# Designing a minibinder against an Oscillibacter ferredoxin

The target is a ferredoxin from Oscillibacter, possibly one domain of the full protein. Its site is made largely of loops, bordered by helix and strand residues.

Target sequence: MRHTSLAAPFLWDGANFFQNRRNAMNATVNESCIGCGLCAGNCPEVFSMGDDGFAHGGEVPDGMLDAAQSARDECPVSAISIG

Starting binder, 87 residues: SSMKEVVKELIEEFREAIKEGNPVEKIDEVVKKLLEVVKSERYKEILEIFGENLKEMLENGIVKPEQAHRRIVILFEEIAEEEEAAS

The predicted pose of the binder on its target:
Amino acid sequence: MRHTSLAAPFLWDGANFFQNRRNAMNATVNESCIGCGLCAGNCPEVFSMGDDGFAHGGEVPDGMLDAAQSARDECPVSAISIG
Amino acid sequence: SSMKEVVKELIEEFREAIKEGNPVEKIDEVVKKLLEVVKSERYKEILEIFGENLKEMLENGIVKPEQAHRRIVILFEEIAEEEEAAS
Repeated sequence: MRHTSLAAPFLWDGANFFQNRRNAMNATVNESCIGCGLCAGNCPEVFSMGDDGFAHGGEVPDGMLDAAQSARDECPVSAISIG
Repeated sequence: SSMKEVVKELIEEFREAIKEGNPVEKIDEVVKKLLEVVKSERYKEILEIFGENLKEMLENGIVKPEQAHRRIVILFEEIAEEEEAAS
């Protein structure tokens, strides 16, 4: 099996290991979360609702920082940190 | 302030509803009472979304009554702080 897909610009952004190594920005949701779902609706690339009724964040992809920051600022209980 | 006193009373009403075994109906009641005194249209929208989501989560067992109480405390106290700062 050829792994030419490693060299191709395919939809799998995980092959871009330079972006992964920069790991500059991560979104976290603390225990103040009230489960309103606004962040997951506004920025689903970064935030999702867990089975526990809390929002959860992750690594912020390049190009998504503005959207993640907007979701942070719109959190009614300021439960989101990005850094 | 009057907002902080209202919030304190509503939080206690919900705590009592947990003891009595009827917290789902009490969510609607305390949210409605707070909506009557909140000035910010943004917080009114948030309260409506919160109330519906919290009821669903409690009914479906996603959160326990104690977790619902904590989320009510967090949001209601935040509203009281923000409304006092804006006055």

All structures and binding effects here come from computation rather than measurement. Each candidate mutates the working design, the best so far, and replaces it only by coming out ahead. Residues belong to the binder unless marked as the target's.

## Candidate 1

Problem: R42 hydrogen-bonds to the backbone of target E74. R71 bonds to the backbone of target I34 and G53 and rests against I34 and F54. What does R42K/R71M do?

Solution: It comes out far behind in the prediction, with no reliable pose. Methionine cannot donate arginine's hydrogen bonds, a plausible cause.

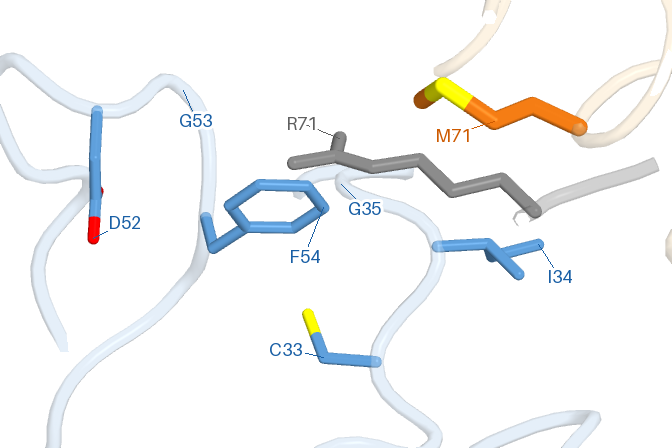
R71M near target I34, G53 and F54, with the old side chain gray, the new one orange and target residues blue. Only one of the repeated predictions is pictured each time, with dashes for its possible hydrogen bonds; the text goes by what most predictions agree on, which may be fewer bonds.

## Candidate 2

Problem: N53 hydrogen-bonds to the backbone of target C36. How does N53F/R71W, placing aromatics at two backbone-binding positions, fare?

Solution: The modelled interaction gets much weaker and the placement uncertain. Bulky rings probably cannot reproduce these polar contacts.

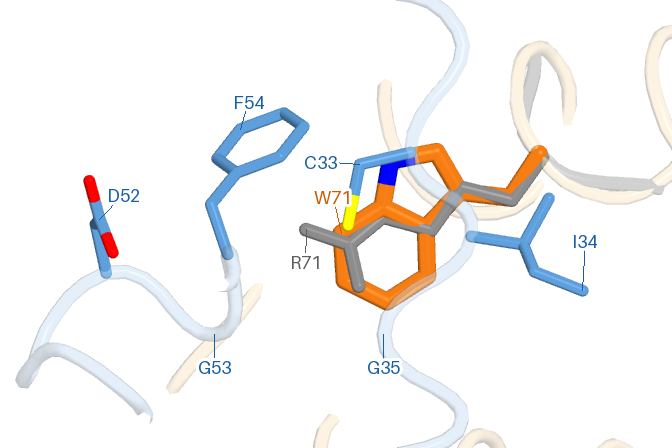
R71W overlaid on the earlier pose, near target I34 and G53.

## Candidate 3

Problem: F50 touches target I34, and I74 meets target S32, I34 and V77. V63 and E78 graze target D52 and P76, respectively. What about F50T/V63A/I74V/E78L?

Solution: This is a far poorer predicted binder, without a dependable pose. Shrinking F50 and I74 may leave target I34 underpacked.

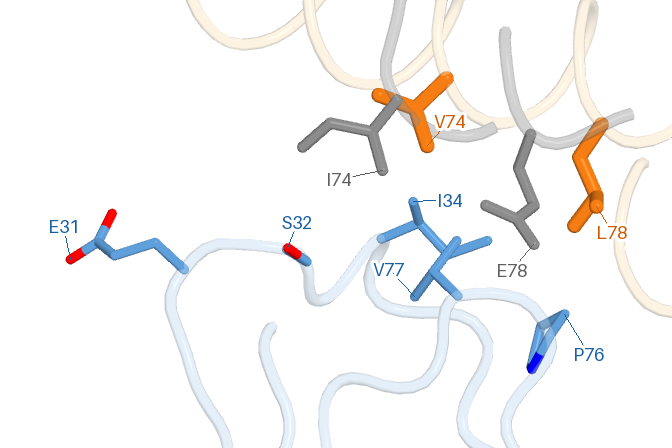
I74V/E78L near target I34, P76 and V77.

## Candidate 4

Problem: F50 and R71 both contact target I34. What happens with F50Y/R71Y?

Solution: The pair is predicted to be strongly deleterious, and no convincing complex forms. Tyrosine's hydroxyl may be a poor substitute for arginine's multiple donors.

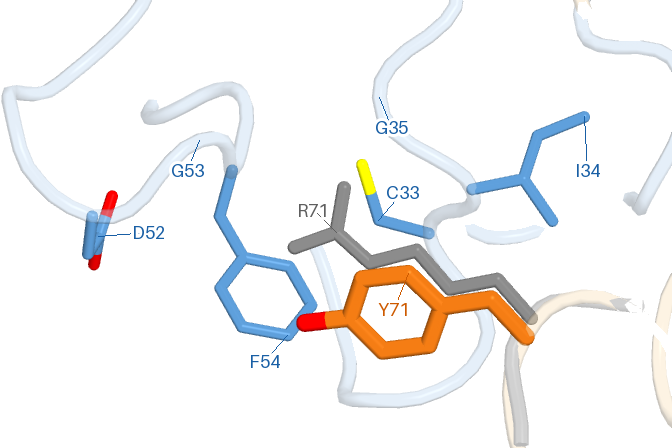
R71Y overlaid on the earlier pose, near target I34 and G53.

## Candidate 5

Problem: R70 contacts target E31 and bonds to its backbone, R71 and L75 touch target I34, and E78 skims target P76. How does R70M/R71I/L75F/E78Q compare?

Solution: It is expected to reduce affinity sharply, and its pose is unresolved. Removing both arginines likely sacrifices helix 4's backbone hydrogen bonds.

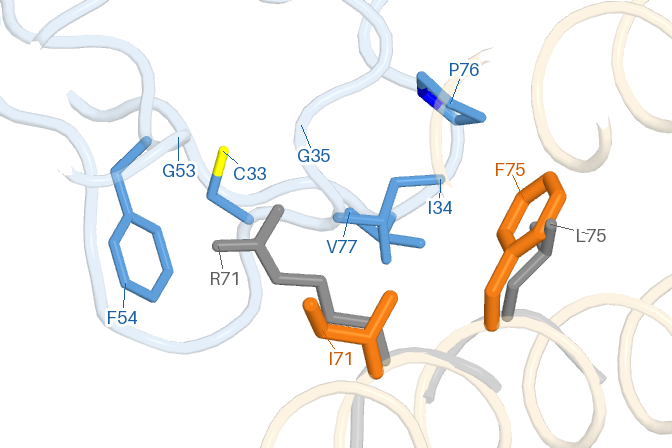
R71I/L75F overlaid on the earlier pose, near target I34, G53 and P76.

## Candidate 6

Problem: I11 has no steady target contact, E78 has very little, and N53 and R71 bind target backbone. What follows from I11A/N53H/R71M/E78R?

Solution: The modelled interaction gets far weaker, with no trustworthy pose. An arginine at 78 apparently cannot offset the other changes.

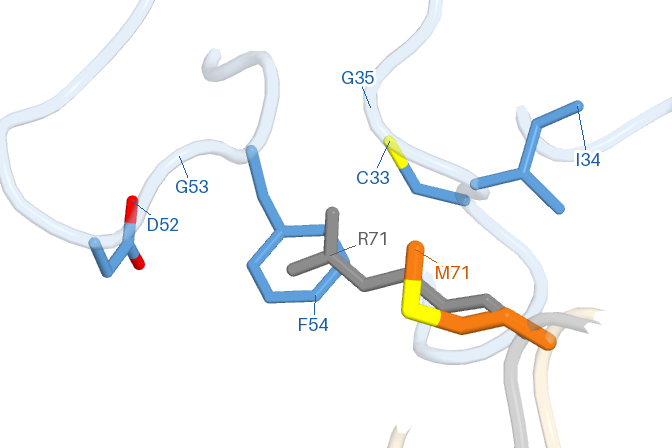
R71M near target I34, G35 and G53.

## Candidate 7

Problem: R71 and L75 both lie against target I34. What is the effect of R71Q/L75Y?

Solution: The candidate falls far behind in the prediction and finds no clear placement. Glutamine donates hydrogen bonds but may be too short, and tyrosine may crowd the site.

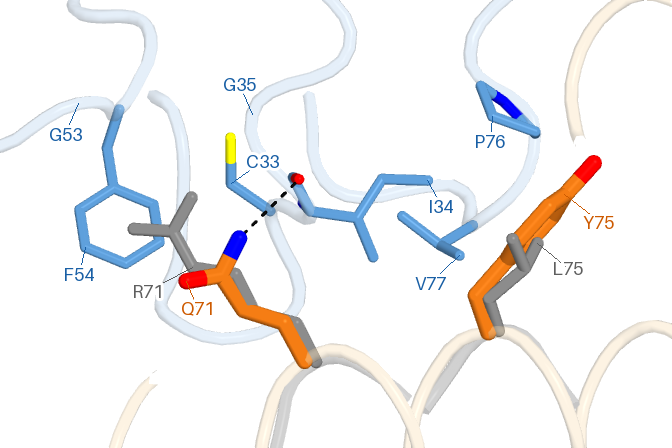
R71Q/L75Y near target I34, G53 and P76.

## Candidate 8

Problem: I46 touches target P76, and L75 touches target I34. How does I46L/L75E fare?

Solution: It is a much poorer predicted binder, with no credible pose. Burying a charge against hydrophobic target I34 is probably costly, though I46L could contribute.

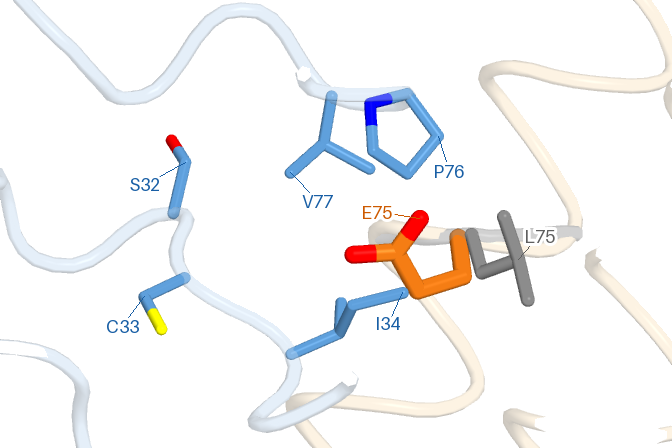
L75E overlaid on the earlier pose, near target I34, P76 and V77.

## Candidate 9

Problem: R42 bonds to target E74, I46 and E78 border target P76, and M57 covers target G53. What does R42K/I46M/M57F/E78L do?

Solution: It is predicted to be highly deleterious, so the start remains the working design. M46, F57 and L78 touch target L38, G53 and P76, respectively, but K42 holds no steady contact and I74 leaves target S32 and V77. These losses may outweigh the new packing.

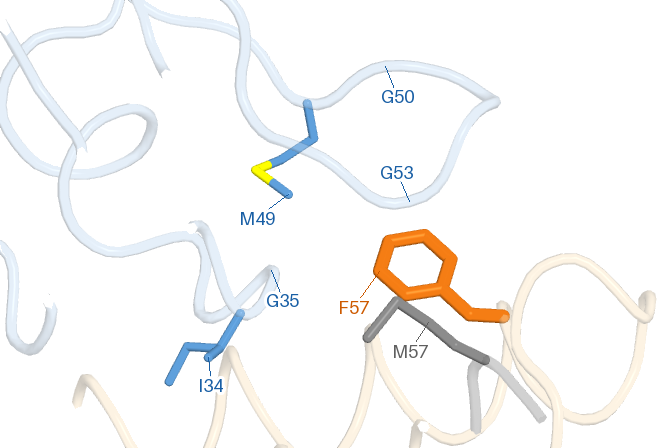
M57F near target G35, M49 and G53.

## Candidate 10

Problem: M57 covers target G53, while loop residue I62 brushes target D51, D52 and G53. What about M57F/I62V?

Solution: It comes out ahead in the prediction and becomes the working design. F57 spans target G35 and G53, V62 settles against target D52, and I49 gains target C36. Glycines leave backbone exposed, which probably suits a flat ring, although neither mutation is tested alone.

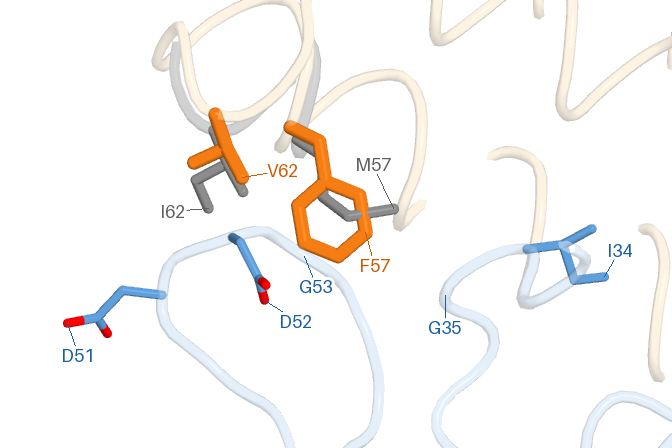
M57F/I62V near target G35, D52 and G53.

## Candidate 11

Problem: R42 bonds to target E74, I49 touches target C36, and E5 and K64 lack steady contacts. How does E5R/R42L/I49M/K64S compare?

Solution: It is expected to enhance affinity, and all four mutations carry forward. L42 rests against target E74 and M49 reaches target G37 and L38, while R5 and S64 stay uninvolved. E45 gains target L38, and I46 and F50 gain target C36. This broader packing seems to outweigh losing the R42 and R70 hydrogen bonds, R71's contact with target F54 and I74's with target S32.

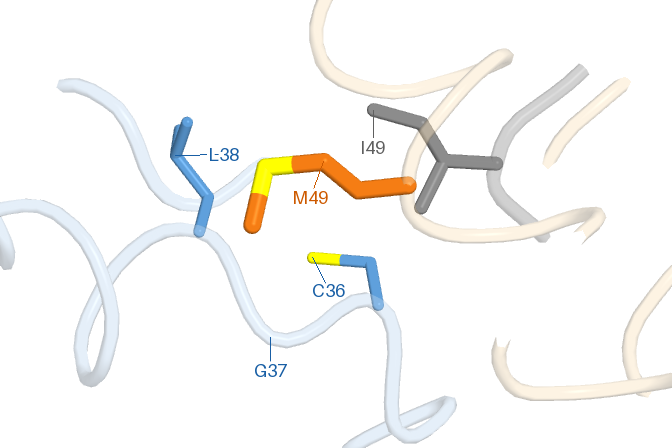
I49M near target C36, G37 and L38.

## Candidate 12

Problem: R71 still bonds to target I34 and G53, and I74 touches target I34. What happens with R71L/I74M?

Solution: The modelled interaction gets much weaker, leaving the pose undetermined. Hydrophobic bulk apparently cannot replace the arginine's bonds.

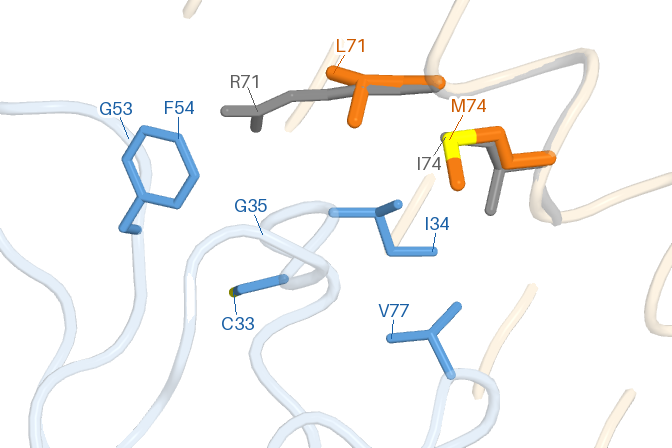
R71L/I74M overlaid on the earlier pose, near target I34, G53 and V77.

## Candidate 13

Problem: Y43 grazes target P76, E45 touches target L38, I46 meets target C36, L38 and P76, and R71 binds target backbone. What does Y43H/E45Y/I46T/R71F do?

Solution: It comes out behind in the prediction, in a shifted pose. Y45 reaches target G41, H43 has no steady contact, and T46 loses target P76. L42 and M49 change partners. F71 still touches target I34 but makes no hydrogen bonds, which may permit the shift.

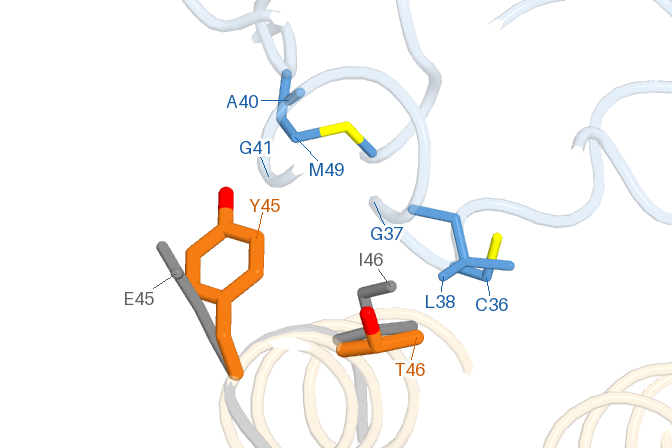
I46T/E45Y near target C36, L38 and G41, with the old binder overlaid on the new pose.

## Candidate 14

Problem: N53 now bonds to the backbone of target G35 and C36, F57 covers target G35 and G53, and R71 and I74 contact target I34. What about N53H/F57Q/R71A/I74V?

Solution: Predicted affinity drops steeply, and no reliable pose emerges. Backbone bonding and packing probably suffer together.

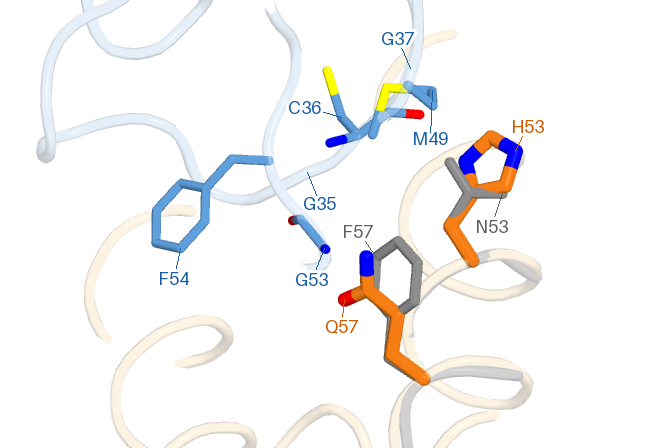
N53H/F57Q overlaid on the earlier pose, near target G35, C36 and G53.

## Candidate 15

Problem: Y43 skims target P76, and F57 lies across target G35 and G53. How does Y43W/F57L fare?

Solution: It is a far poorer predicted binder, with uncertain placement. Branched leucine may fit the glycines less well than a ring or flexible methionine, or tryptophan may be too large.

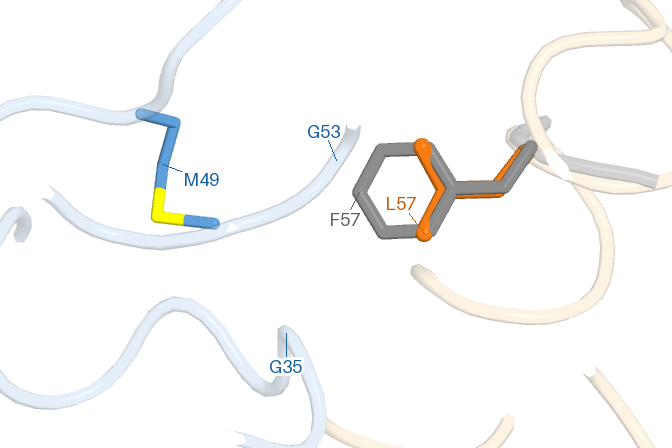
F57L near target G35, M49 and G53.

## Candidate 16

Problem: E45 touches target L38, and I79 has no steady target contact. What is the effect of E45T/I79T?

Solution: The pair is predicted to be beneficial and is kept. T45 only grazes target L38, T79 stays off the interface, and Y43 now packs against target P76. These small contact changes do not clearly explain the gain.

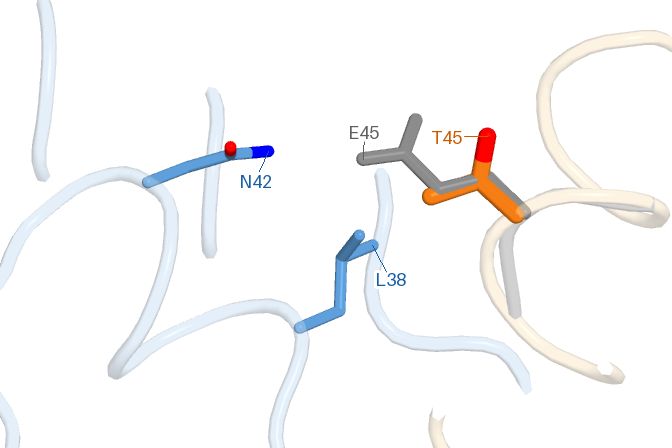
E45T near target L38 and N42.

## What the predictions favor

Candidate 16 is the best overall, far ahead of the start in the prediction and with a confidently modelled interface. It carries E5R/R42L/E45T/I49M/M57F/I62V/K64S/I79T.

Final sequence: SSMKRVVKELIEEFREAIKEGNPVEKIDEVVKKLLEVVKSELYKTILEMFGENLKEFLENGVVSPEQAHRRIVILFEETAEEEEAAS

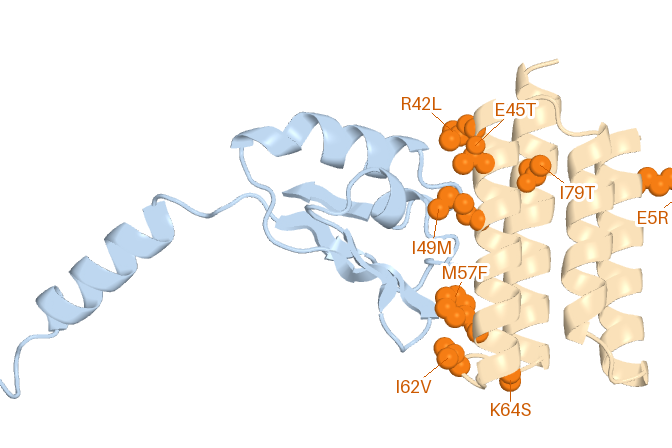
The final complex, with the target pale blue, the binder pale orange and side chains that differ from the start as orange spheres.

The predictions favor hydrogen-bond donors aimed at the target's exposed backbone: R71 for target I34 and G53, and N53 for target G35 and C36. Every candidate replacing either falls behind, though always with other mutations present.

Around these donors, they favor hydrophobic packing. F50, I74 and L75 surround target I34, while I46 and M49 cover target C36 through L38. A flat ring at 57 lies over target G35 and G53. At the edges, L42, Y43 and V62 meet target E74, P76 and D52, respectively.

The changes to avoid, on this computed evidence, are trading those donors for bulk, shrinking the side chains around target I34, and placing a negative charge against it.